# An antibody interface with a bacterial ribosome-associated protein

The target is a bacterial ribosome-associated protein: MEKIIELKDEFIRLDQALKRGDLVQSGGHAKLLIQEGQVLVNGEVEYRRGKKLLAGDRISLNGQELLIK

The starting antibody Fv, with its heavy chain (HC) and light chain (LC) each numbered sequentially, is: VH: EVQLVQSGAEVKKPGASVKVSCKASGYSFTDSKIHWVRQAPGQGLEWIGGINVYIGITKYRQKFQGRVTMTADTSTSTVYMELSSLRSEDTAVYYCARYLVEGLPPGGYTINMVWGQGTLVTVSS VL: DVQVTQSPSSLSASVGDRVTITCRSSQSLEDEDGDISLSWYLHKPGKAPQLLIYEASNRTSGVPDRFSGSGSGTDFTLTISSLQPEDFATYYCMQFLQGKMTFGQGTKVEIK

The two are predicted to dock like this:
């Protein structure tokens, strides 16, 4: 299942995108999963919760996907 | 209620392999990474590696690269750690562990760790 | 690989004493968001390790107030403000940058 996250500014942080997409229960949950290497950005493991996501970026966590627009 | 239950103690000869299992229960197996940590007699804690159970990506401590393999079976909520070419210095208690997020907003949240009970592996000739 | 070194390797103390253990990392454990990849563990013989402090200063659930962590960058401290009988154990710091863990060599806290 793919969810769309529409940008309000030039970018959204990875941890914020996971929260807005309802893939995590809290910012702390997002931080842990990212630090553990469980989140992919464009197919690559991302360890930075502050990773700036731009339009066209795809995020994957446990088979759930976000598309940034 | 969240538990990691490991397989029983093993006695092995040098040169053999051992495969230790770690079965998870109590919540989603696939939204956590499983780590393996050992302690040899008289020694400190030593991380062996970890496996992301959903995508199968592993990371191993360099020292174990080439001798360790971690796998996951999502249908049984079980991870496995196999260590080959055993030596006497591999005698240790082997633990699996995972992080756990406790609590919910707005009251805040905490990070904790769930450990298996440990598996004694003895390598002796 | 990131290395962490604890000091001291062991110490003897009495109930009620203030205990301080330090941990030094070979590289900064603080990222650009200010998150610190440093945890403290307690380990007793015959039992699984127990997480005490995560992200340098946050106590996990069930950990008494006498345990506190501090530090940033490469230098970290675990303090036990008034040692209790149940606190005699071996303590480890652990770094977890980029999905890897490295434990310090441990600090054994023994009864005097």
């Amino acid at each position: 299942m793919e969810k769309i996250i529409e940008l309000k500014d030039e970018f959204i942080r990875l941890d914020q995108a996971l929260k807005r997409g309802d893939l995590v229960q809290s910012g702390g949950h997002a931080k842990l999963l990212i630090q553990e290497g469980q989140v992919l950005v464009n197919g690559e493991v991302e360890y930075r919760r502050g990773k700036k996501l731009l339009a066209g970026d795809r995020i994957s966590l446990n088979g759930q996907e976000l598309l940034i627009k | 209620e969240v538990q990691l239950v490991q397989s029983g103690a093993e006695v092995k000869k040098p040169g053999a392999s051992v495969k230790v299992s770690c079965k998870a229960s109590g919540y989603s197996f696939t939204d956590s990474k499983i780590h393996w940590v050992r302690q040899a007699p008289g020694q400190g804690l030593e991380w062996i590696g970890g496996i992301n159970v959903y995508i199968g990506i592993t990371k191993y401590r360099q020292k174990f690269q080439g001798r360790v393999t971690m796998t996951a079976d999502t249908s049984t909520s079980t991870v496995y750690m196999e260590l080959s070419s055993l030596r006497s210095e591999d005698t240790a208690v082997y633990y699996c562990a995972r992080y756990l997020v406790e609590g919910l907003p707005p009251g805040g949240y905490t990070i904790n760790m769930v450990w298996g009970q440990g598996t004694l592996v003895t390598v002796s000739s | 690989d990131v290395q962490v070194t604890q000091s001291p390797s062991s110490l003897s103390a009495s109930v009620g004493d203030r205990v301080t253990i330090t941990c030094r990392s070979s590289q900064s454990l603080e990222d650009e968001d200010g998150d610190i990849s440093l945890s403290w563990y307690l380990h007793k013989p015959g039992k699984a390790p127990q997480l005490l402090i995560y992200e340098a200063s946050n106590r996990t659930s069930g950990v008494p107030d006498r345990f506190s962590g501090s530090g940033s960058g490469t230098d970290f401290t675990l303090t036990i403000s008034s040692l209790q009988p149940e606190d005699f154990a071996t303590y480890y710091c652990m770094q977890f940058l980029q999905g890897k863990m490295t434990f310090g060599q441990g600090t054994k806290v023994e009864i005097k």

All structures and outcomes here are computed predictions, not laboratory measurements.

## Target Q35, E36 and the N62 loop

LC F96 in CDR-L3 only grazes target Q35, so what follows from F to A at position 96? The candidate ranks lower than the start. The alanine makes no lasting contact and the binder sits differently, suggesting that the ring helps shape the binding surface.

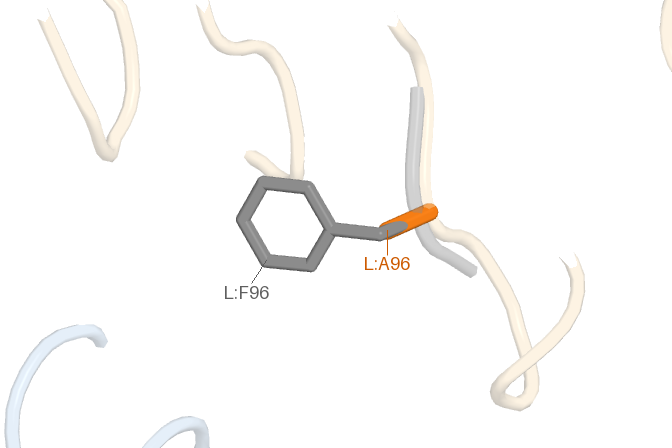
LC F to A at position 96, with the old binder overlaid on the new pose, old side chain gray and new orange; target residues, blue in other close-ups, are too distant to appear. Dashes in these pictures mark polar contacts in a single prediction; a bond that most other predictions lack is treated as absent in the text.

HC H35 in CDR-H1 hydrogen-bonds to target E36. What does H to T at position 35 do? Predicted binding is far weaker, and no reliable arrangement of the complex emerges. Threonine is probably too short to reach the carboxylate.

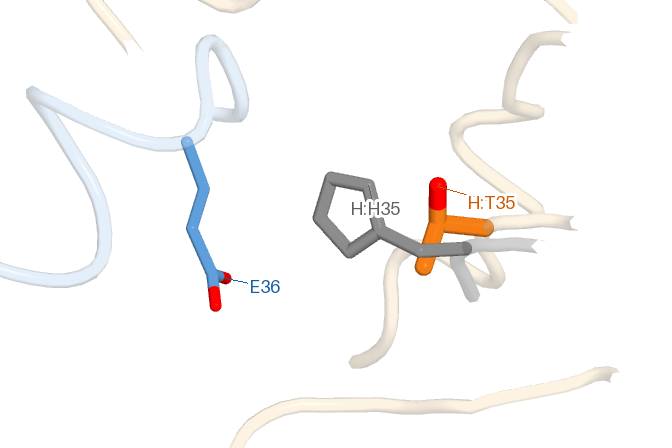
HC H to T at position 35, beside target E36.

What about Y to T at position 54, where the HC tyrosine in CDR-H2 lies against target N62 and G63? Predicted binding is essentially unchanged. Threonine keeps the N62 contact, and new hydrogen bonds may offset the lost ring: HC D31 to target N62, HC N52 to target Q38, and a backbone bond between LC Q98 and target Y47. The mutation is not kept.

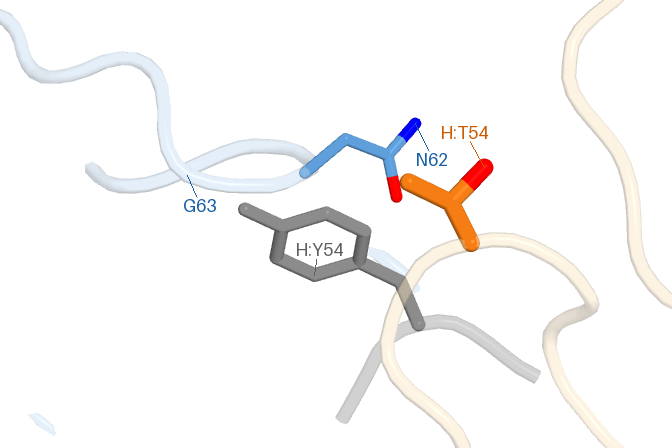
HC Y to T at position 54, with target N62 and G63.

## The basic patch at target K31 and R49

LC D35 in CDR-L1 rests against target K31 and R49 and forms salt bridges with them. How does D to E at position 35 fare? It ranks lower. The salt bridges persist, but packing against R49 goes, so the longer side chain seems to fit less snugly.

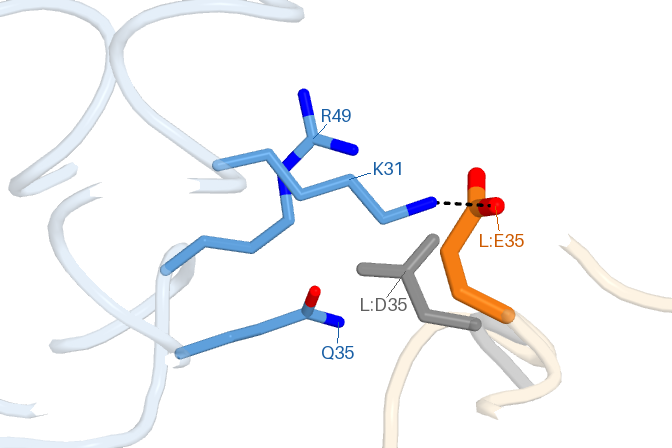
LC D to E at position 35, with target K31, Q35 and R49.

And if that salt-bridging LC aspartate becomes small and neutral, through D to S at position 35? Predicted binding is greatly reduced. The binder can no longer be placed with confidence, plausibly because the target's positive charges lose their shared partner.

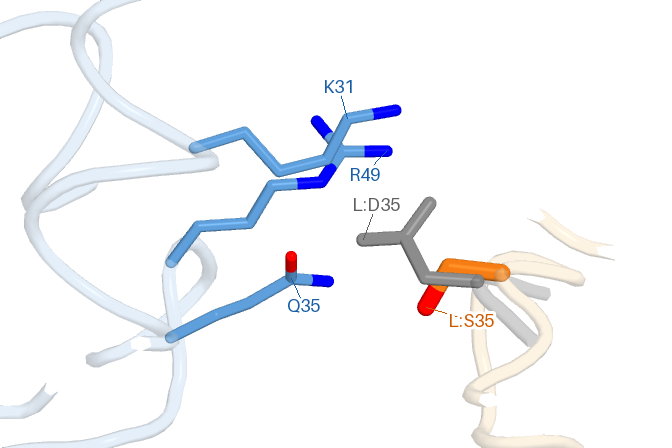
LC D to S at position 35, overlaid on the earlier pose near target K31, Q35 and R49.

LC E55 in CDR-L2 also forms a salt bridge with target K31. What comes of E to R at position 55? The candidate ranks far lower than the start, with no dependable binding geometry. Reversing the charge likely turns attraction to the lysine into repulsion.

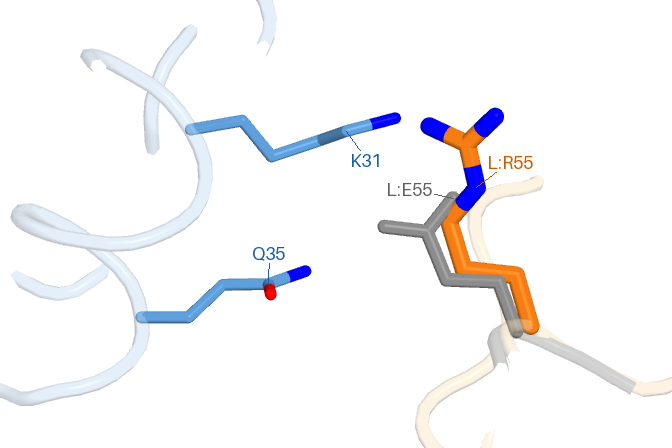
LC E to R at position 55, overlaid on the earlier pose near target K31 and Q35.

Back at the LC aspartate that pairs with target K31 and R49, what does D to Y at position 35 do? Predicted binding is weaker than for the start, though the drop is smaller than with serine. The binder's placement is uncertain, so contacts cannot explain that difference. Together, the variants suggest that both charge and size matter here.

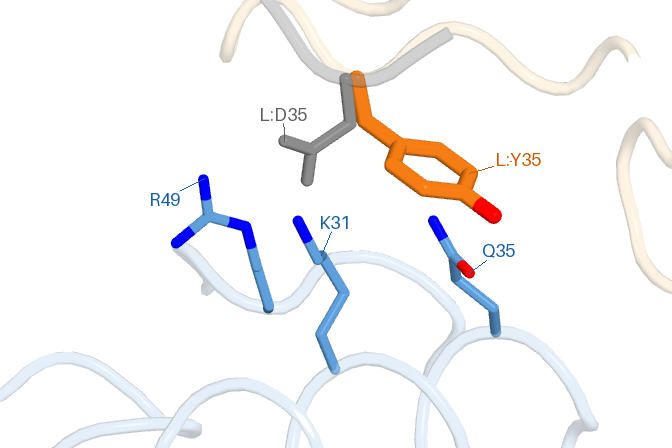
LC D to Y at position 35, overlaid on the earlier pose near target K31, Q35 and R49.

## Target L40, S60 and Y47

HC I55 in CDR-H2 leans on target L40. What happens with I to Y at position 55? Predicted binding is improved, and this candidate becomes the best design so far. Tyrosine keeps the L40 contact, lies against target N62, and hydrogen-bonds to target S60 and the N62 backbone. LC Q98 also gains a backbone hydrogen bond with target Y47. A ring tipped with a hydroxyl probably suits a site where a leucine borders polar groups.

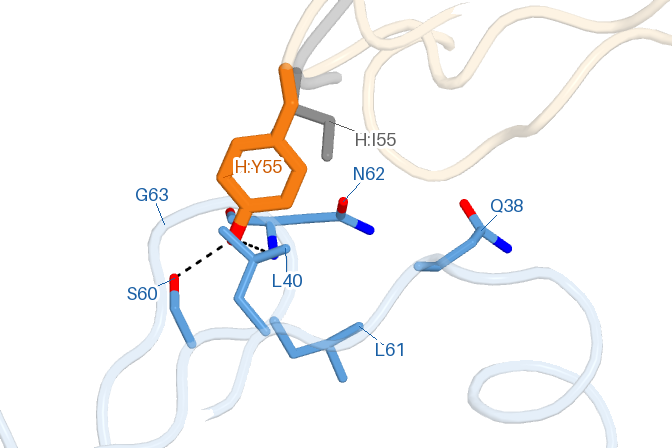
HC I to Y at position 55, with target Q38, L40 and S60 through G63.

LC G99 in CDR-L3 only brushes target Q35 and Y47, so how is G to R at position 99 received? It ranks far lower than the best design so far. Arginine settles against Y47, but the hydrogen bonds to that tyrosine from HC K59 and LC Q98 disappear, as does the packing of HC K33 against target Q38. The bulky side chain may crowd its neighbors, or the loop may need glycine's flexibility.

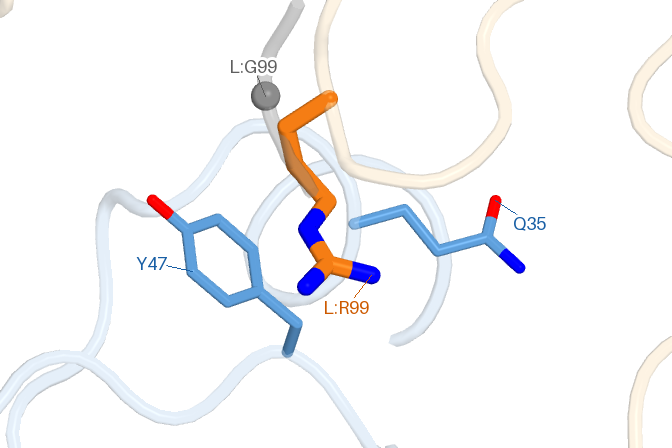
LC G to R at position 99, with target Q35 and Y47.

## The helix at target H29 and the CDR-H1 rim

In the best design so far, HC V101 in CDR-H3 touches target H29 and L32. What does V to F at position 101 bring? Predicted binding is stronger, and the mutation is carried forward alongside HC Y55. Phenylalanine covers target Q25 and G28 as well as H29 and L32, while HC Y55 gains a hydrogen bond to the backbone of target G63. Because G28 has no side chain, it plausibly leaves room for a flat ring against the helix.

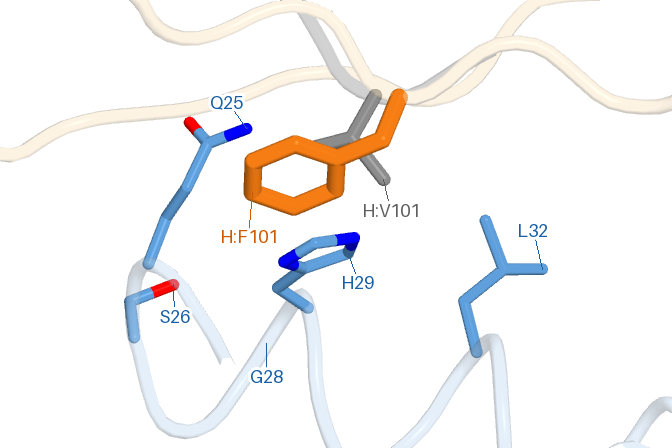
HC V to F at position 101, with target Q25, S26, G28, H29 and L32.

HC T30 in CDR-H1 scarcely reaches target N62. Where does T to H at position 30 rank? It comes out about level with the best design so far and is not retained. A backbone hydrogen bond with N62 appears, but seems to add little at this edge of the interface.

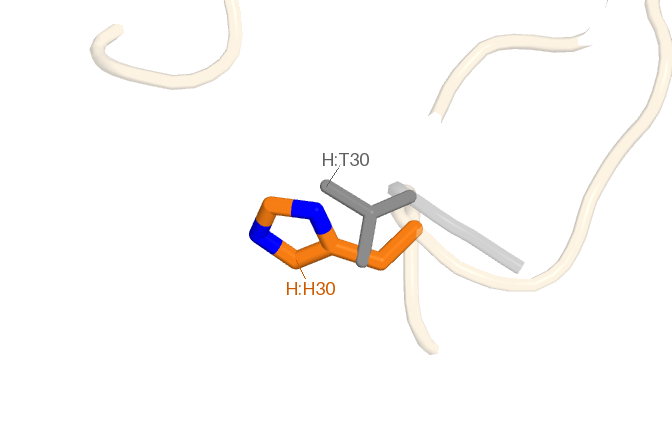
HC T to H at position 30, with no target residue near enough to be drawn.

What if the HC ring spanning target Q25, G28, H29 and L32 gives way to an amide, through F to Q at position 101? Predicted binding is reduced. Glutamine hydrogen-bonds to Q25 and still meets H29, but no longer packs against G28 or L32. The new bond apparently does not repay the lost nonpolar contact.

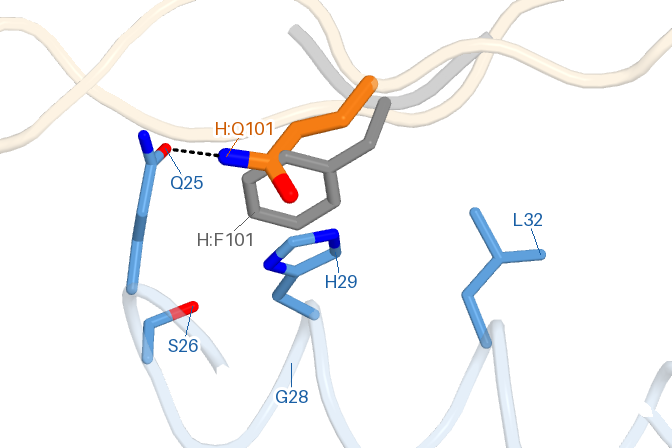
HC F to Q at position 101, with target Q25, S26, G28, H29 and L32.

HC S32 in CDR-H1 makes only glancing contact with target Q38. What is the effect of S to D at position 32? The ranking hardly moves, and serine stays. Aspartate likewise only skims Q38. Elsewhere, LC E55 gains a hydrogen bond to target Q35, while packing is lost between HC K33 and target E36 and between LC D35 and target K31. These shifts may cancel.

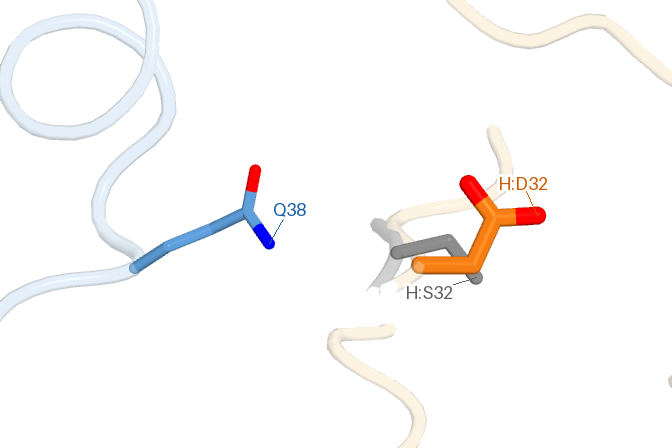
HC S to D at position 32, beside target Q38.

Returning to the HC phenylalanine over target Q25, G28, H29 and L32, how does F to S at position 101 compare? This candidate ranks lower. Serine makes only faint contact with Q25, H29 and L32. With valine, glutamine and serine all below phenylalanine, broad nonpolar coverage looks like what this patch rewards.

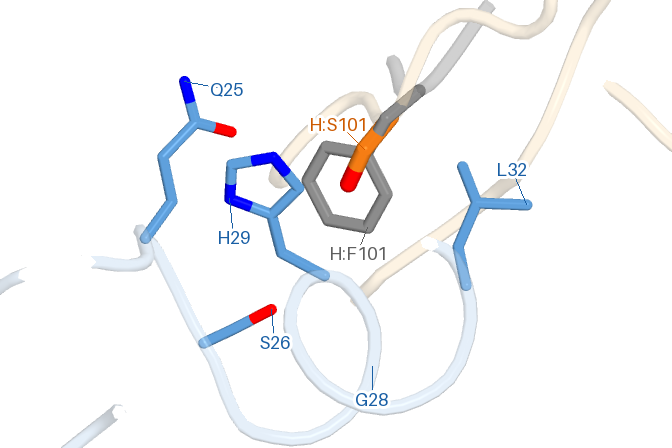
HC F to S at position 101, with target Q25, S26, G28, H29 and L32.

HC D31 in CDR-H1 sits at the fringe of target Q38 and N62. What follows from D to I at position 31? Predicted binding is about unchanged, so the mutation is left behind. Isoleucine rests on N62, and LC D35 trades its packing on target K31 for packing on R49. As at HC positions 30 and 32, the side chain seems too peripheral to matter much.

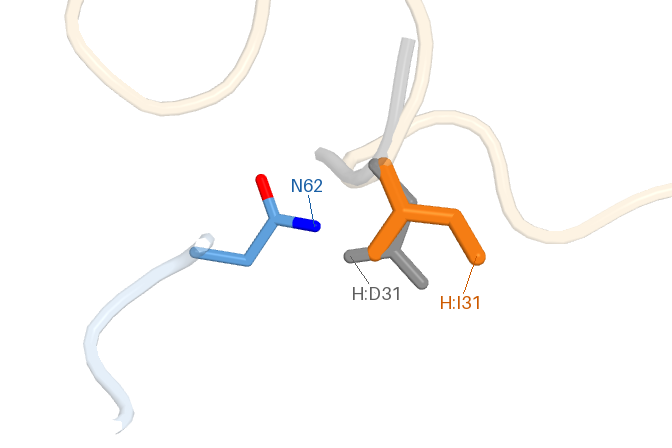
HC D to I at position 31, beside target N62.

## The loops at target Q38 and Y47

HC N52 in CDR-H2 lightly touches target G37, Q38 and N62. How does N to S at position 52 fare? It roughly ties with the best design so far and is not kept. Serine only grazes G37 and Q38. HC Y55 exchanges its hydrogen bond to the backbone of target G63 for one to that of S60, and LC D35 gains packing against target R49. Neither polar side chain at position 52 appears to contribute much.

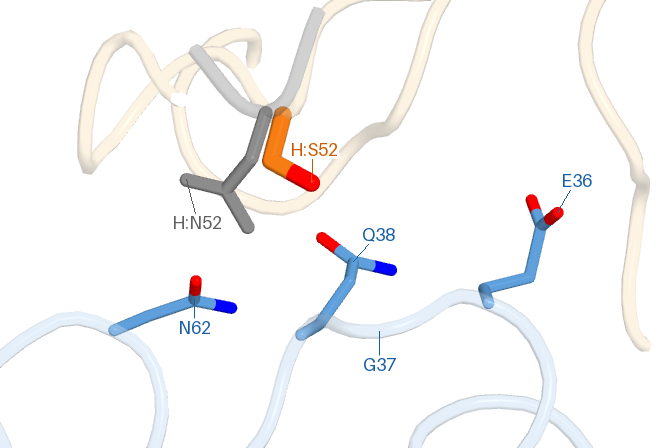
HC N to S at position 52, with target E36, G37, Q38 and N62.

And what of N to V at position 52, replacing the same HC asparagine and its light touch on target G37, Q38 and N62? The candidate ranks higher and becomes the best design so far. Valine packs against Q38, while HC K33 stops doing so. HC Y55 gains a hydrogen bond to the backbone of target S60, and LC D35 packs against target R49. Serine brings those last gains too, so the advantage more likely comes from the branched side chain's fit against Q38, perhaps helped by HC Y55 keeping its other bonds.

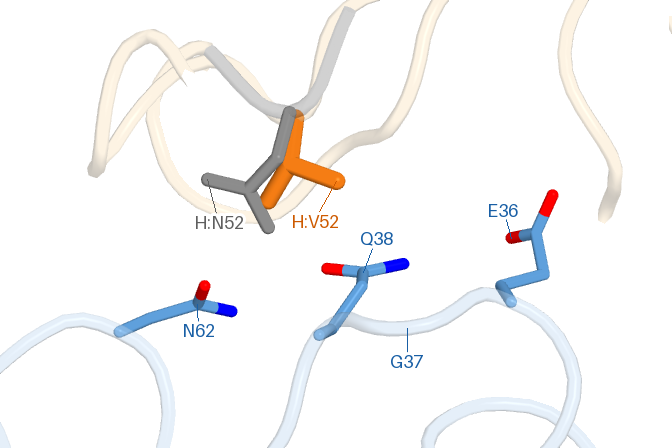
HC N to V at position 52, with target E36, G37, Q38 and N62.

LC Q98 in CDR-L3 lies against target Y47 and makes a backbone hydrogen bond with it. What does Q to E at position 98 do? Predicted binding is effectively unchanged, and glutamine stays. Glutamate makes the same contacts, probably because it has a similar shape and a backbone bond needs no particular side chain. HC Y55 loses its bond to the backbone of target S60, at no evident cost.

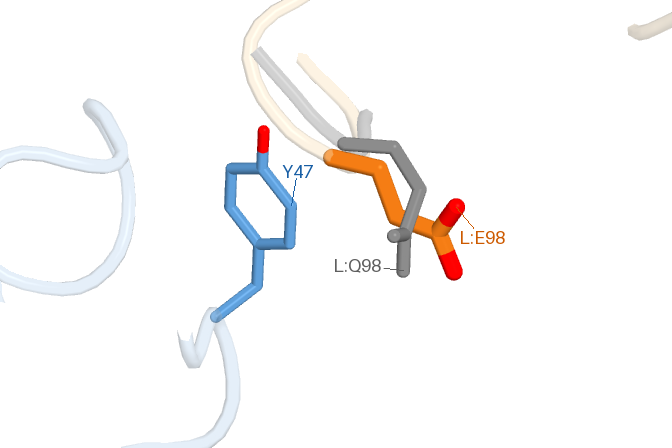
LC Q to E at position 98, beside target Y47.

## The whole interface

The best design overall carries three HC mutations: I to Y at position 55, V to F at position 101 and N to V at position 52. It ranks far higher than the start, and its interface is predicted with confidence.

Its sequence is: VH: EVQLVQSGAEVKKPGASVKVSCKASGYSFTDSKIHWVRQAPGQGLEWIGGIVVYYGITKYRQKFQGRVTMTADTSTSTVYMELSSLRSEDTAVYYCARYLFEGLPPGGYTINMVWGQGTLVTVSS VL: DVQVTQSPSSLSASVGDRVTITCRSSQSLEDEDGDISLSWYLHKPGKAPQLLIYEASNRTSGVPDRFSGSGSGTDFTLTISSLQPEDFATYYCMQFLQGKMTFGQGTKVEIK

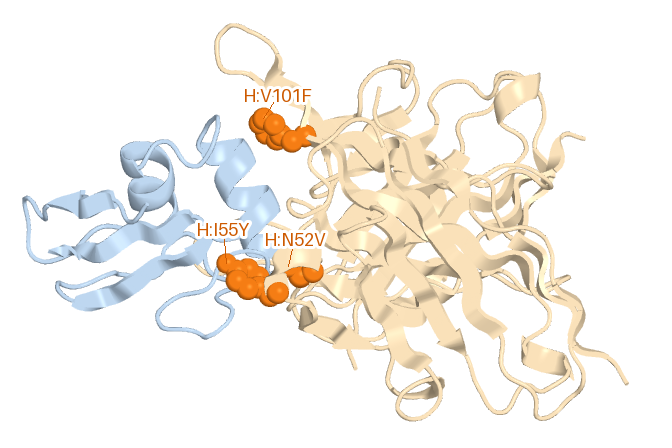
The whole final complex, with the target pale blue, the binder pale orange and the side chains that differ from the start as orange spheres.

What, then, does this target want from a binder? On the HC, the predictions favor a broad nonpolar ring at position 101 over target Q25, G28, H29 and L32, a tyrosine at position 55 that joins packing on target L40 with hydrogen bonds to S60 and N62, and a compact nonpolar side chain at position 52 against target Q38. They also favor keeping HC H35 as the hydrogen-bond partner of target E36.

On the LC, they favor acids facing the target's basic patch: aspartate at position 35 for K31 and R49, and glutamate at position 55 for K31. LC F96 and G99 are preferred to the replacements tried, despite their slight direct contact. HC positions 30, 31, 32 and 54 and LC position 98 tolerate the mutations tried, without gain.

The predictions weigh against removing or reversing those LC charges, lengthening LC D35, shortening HC H35, giving up the ring at HC position 101 or LC position 96, and putting a bulky arginine at LC position 99 beside target Y47.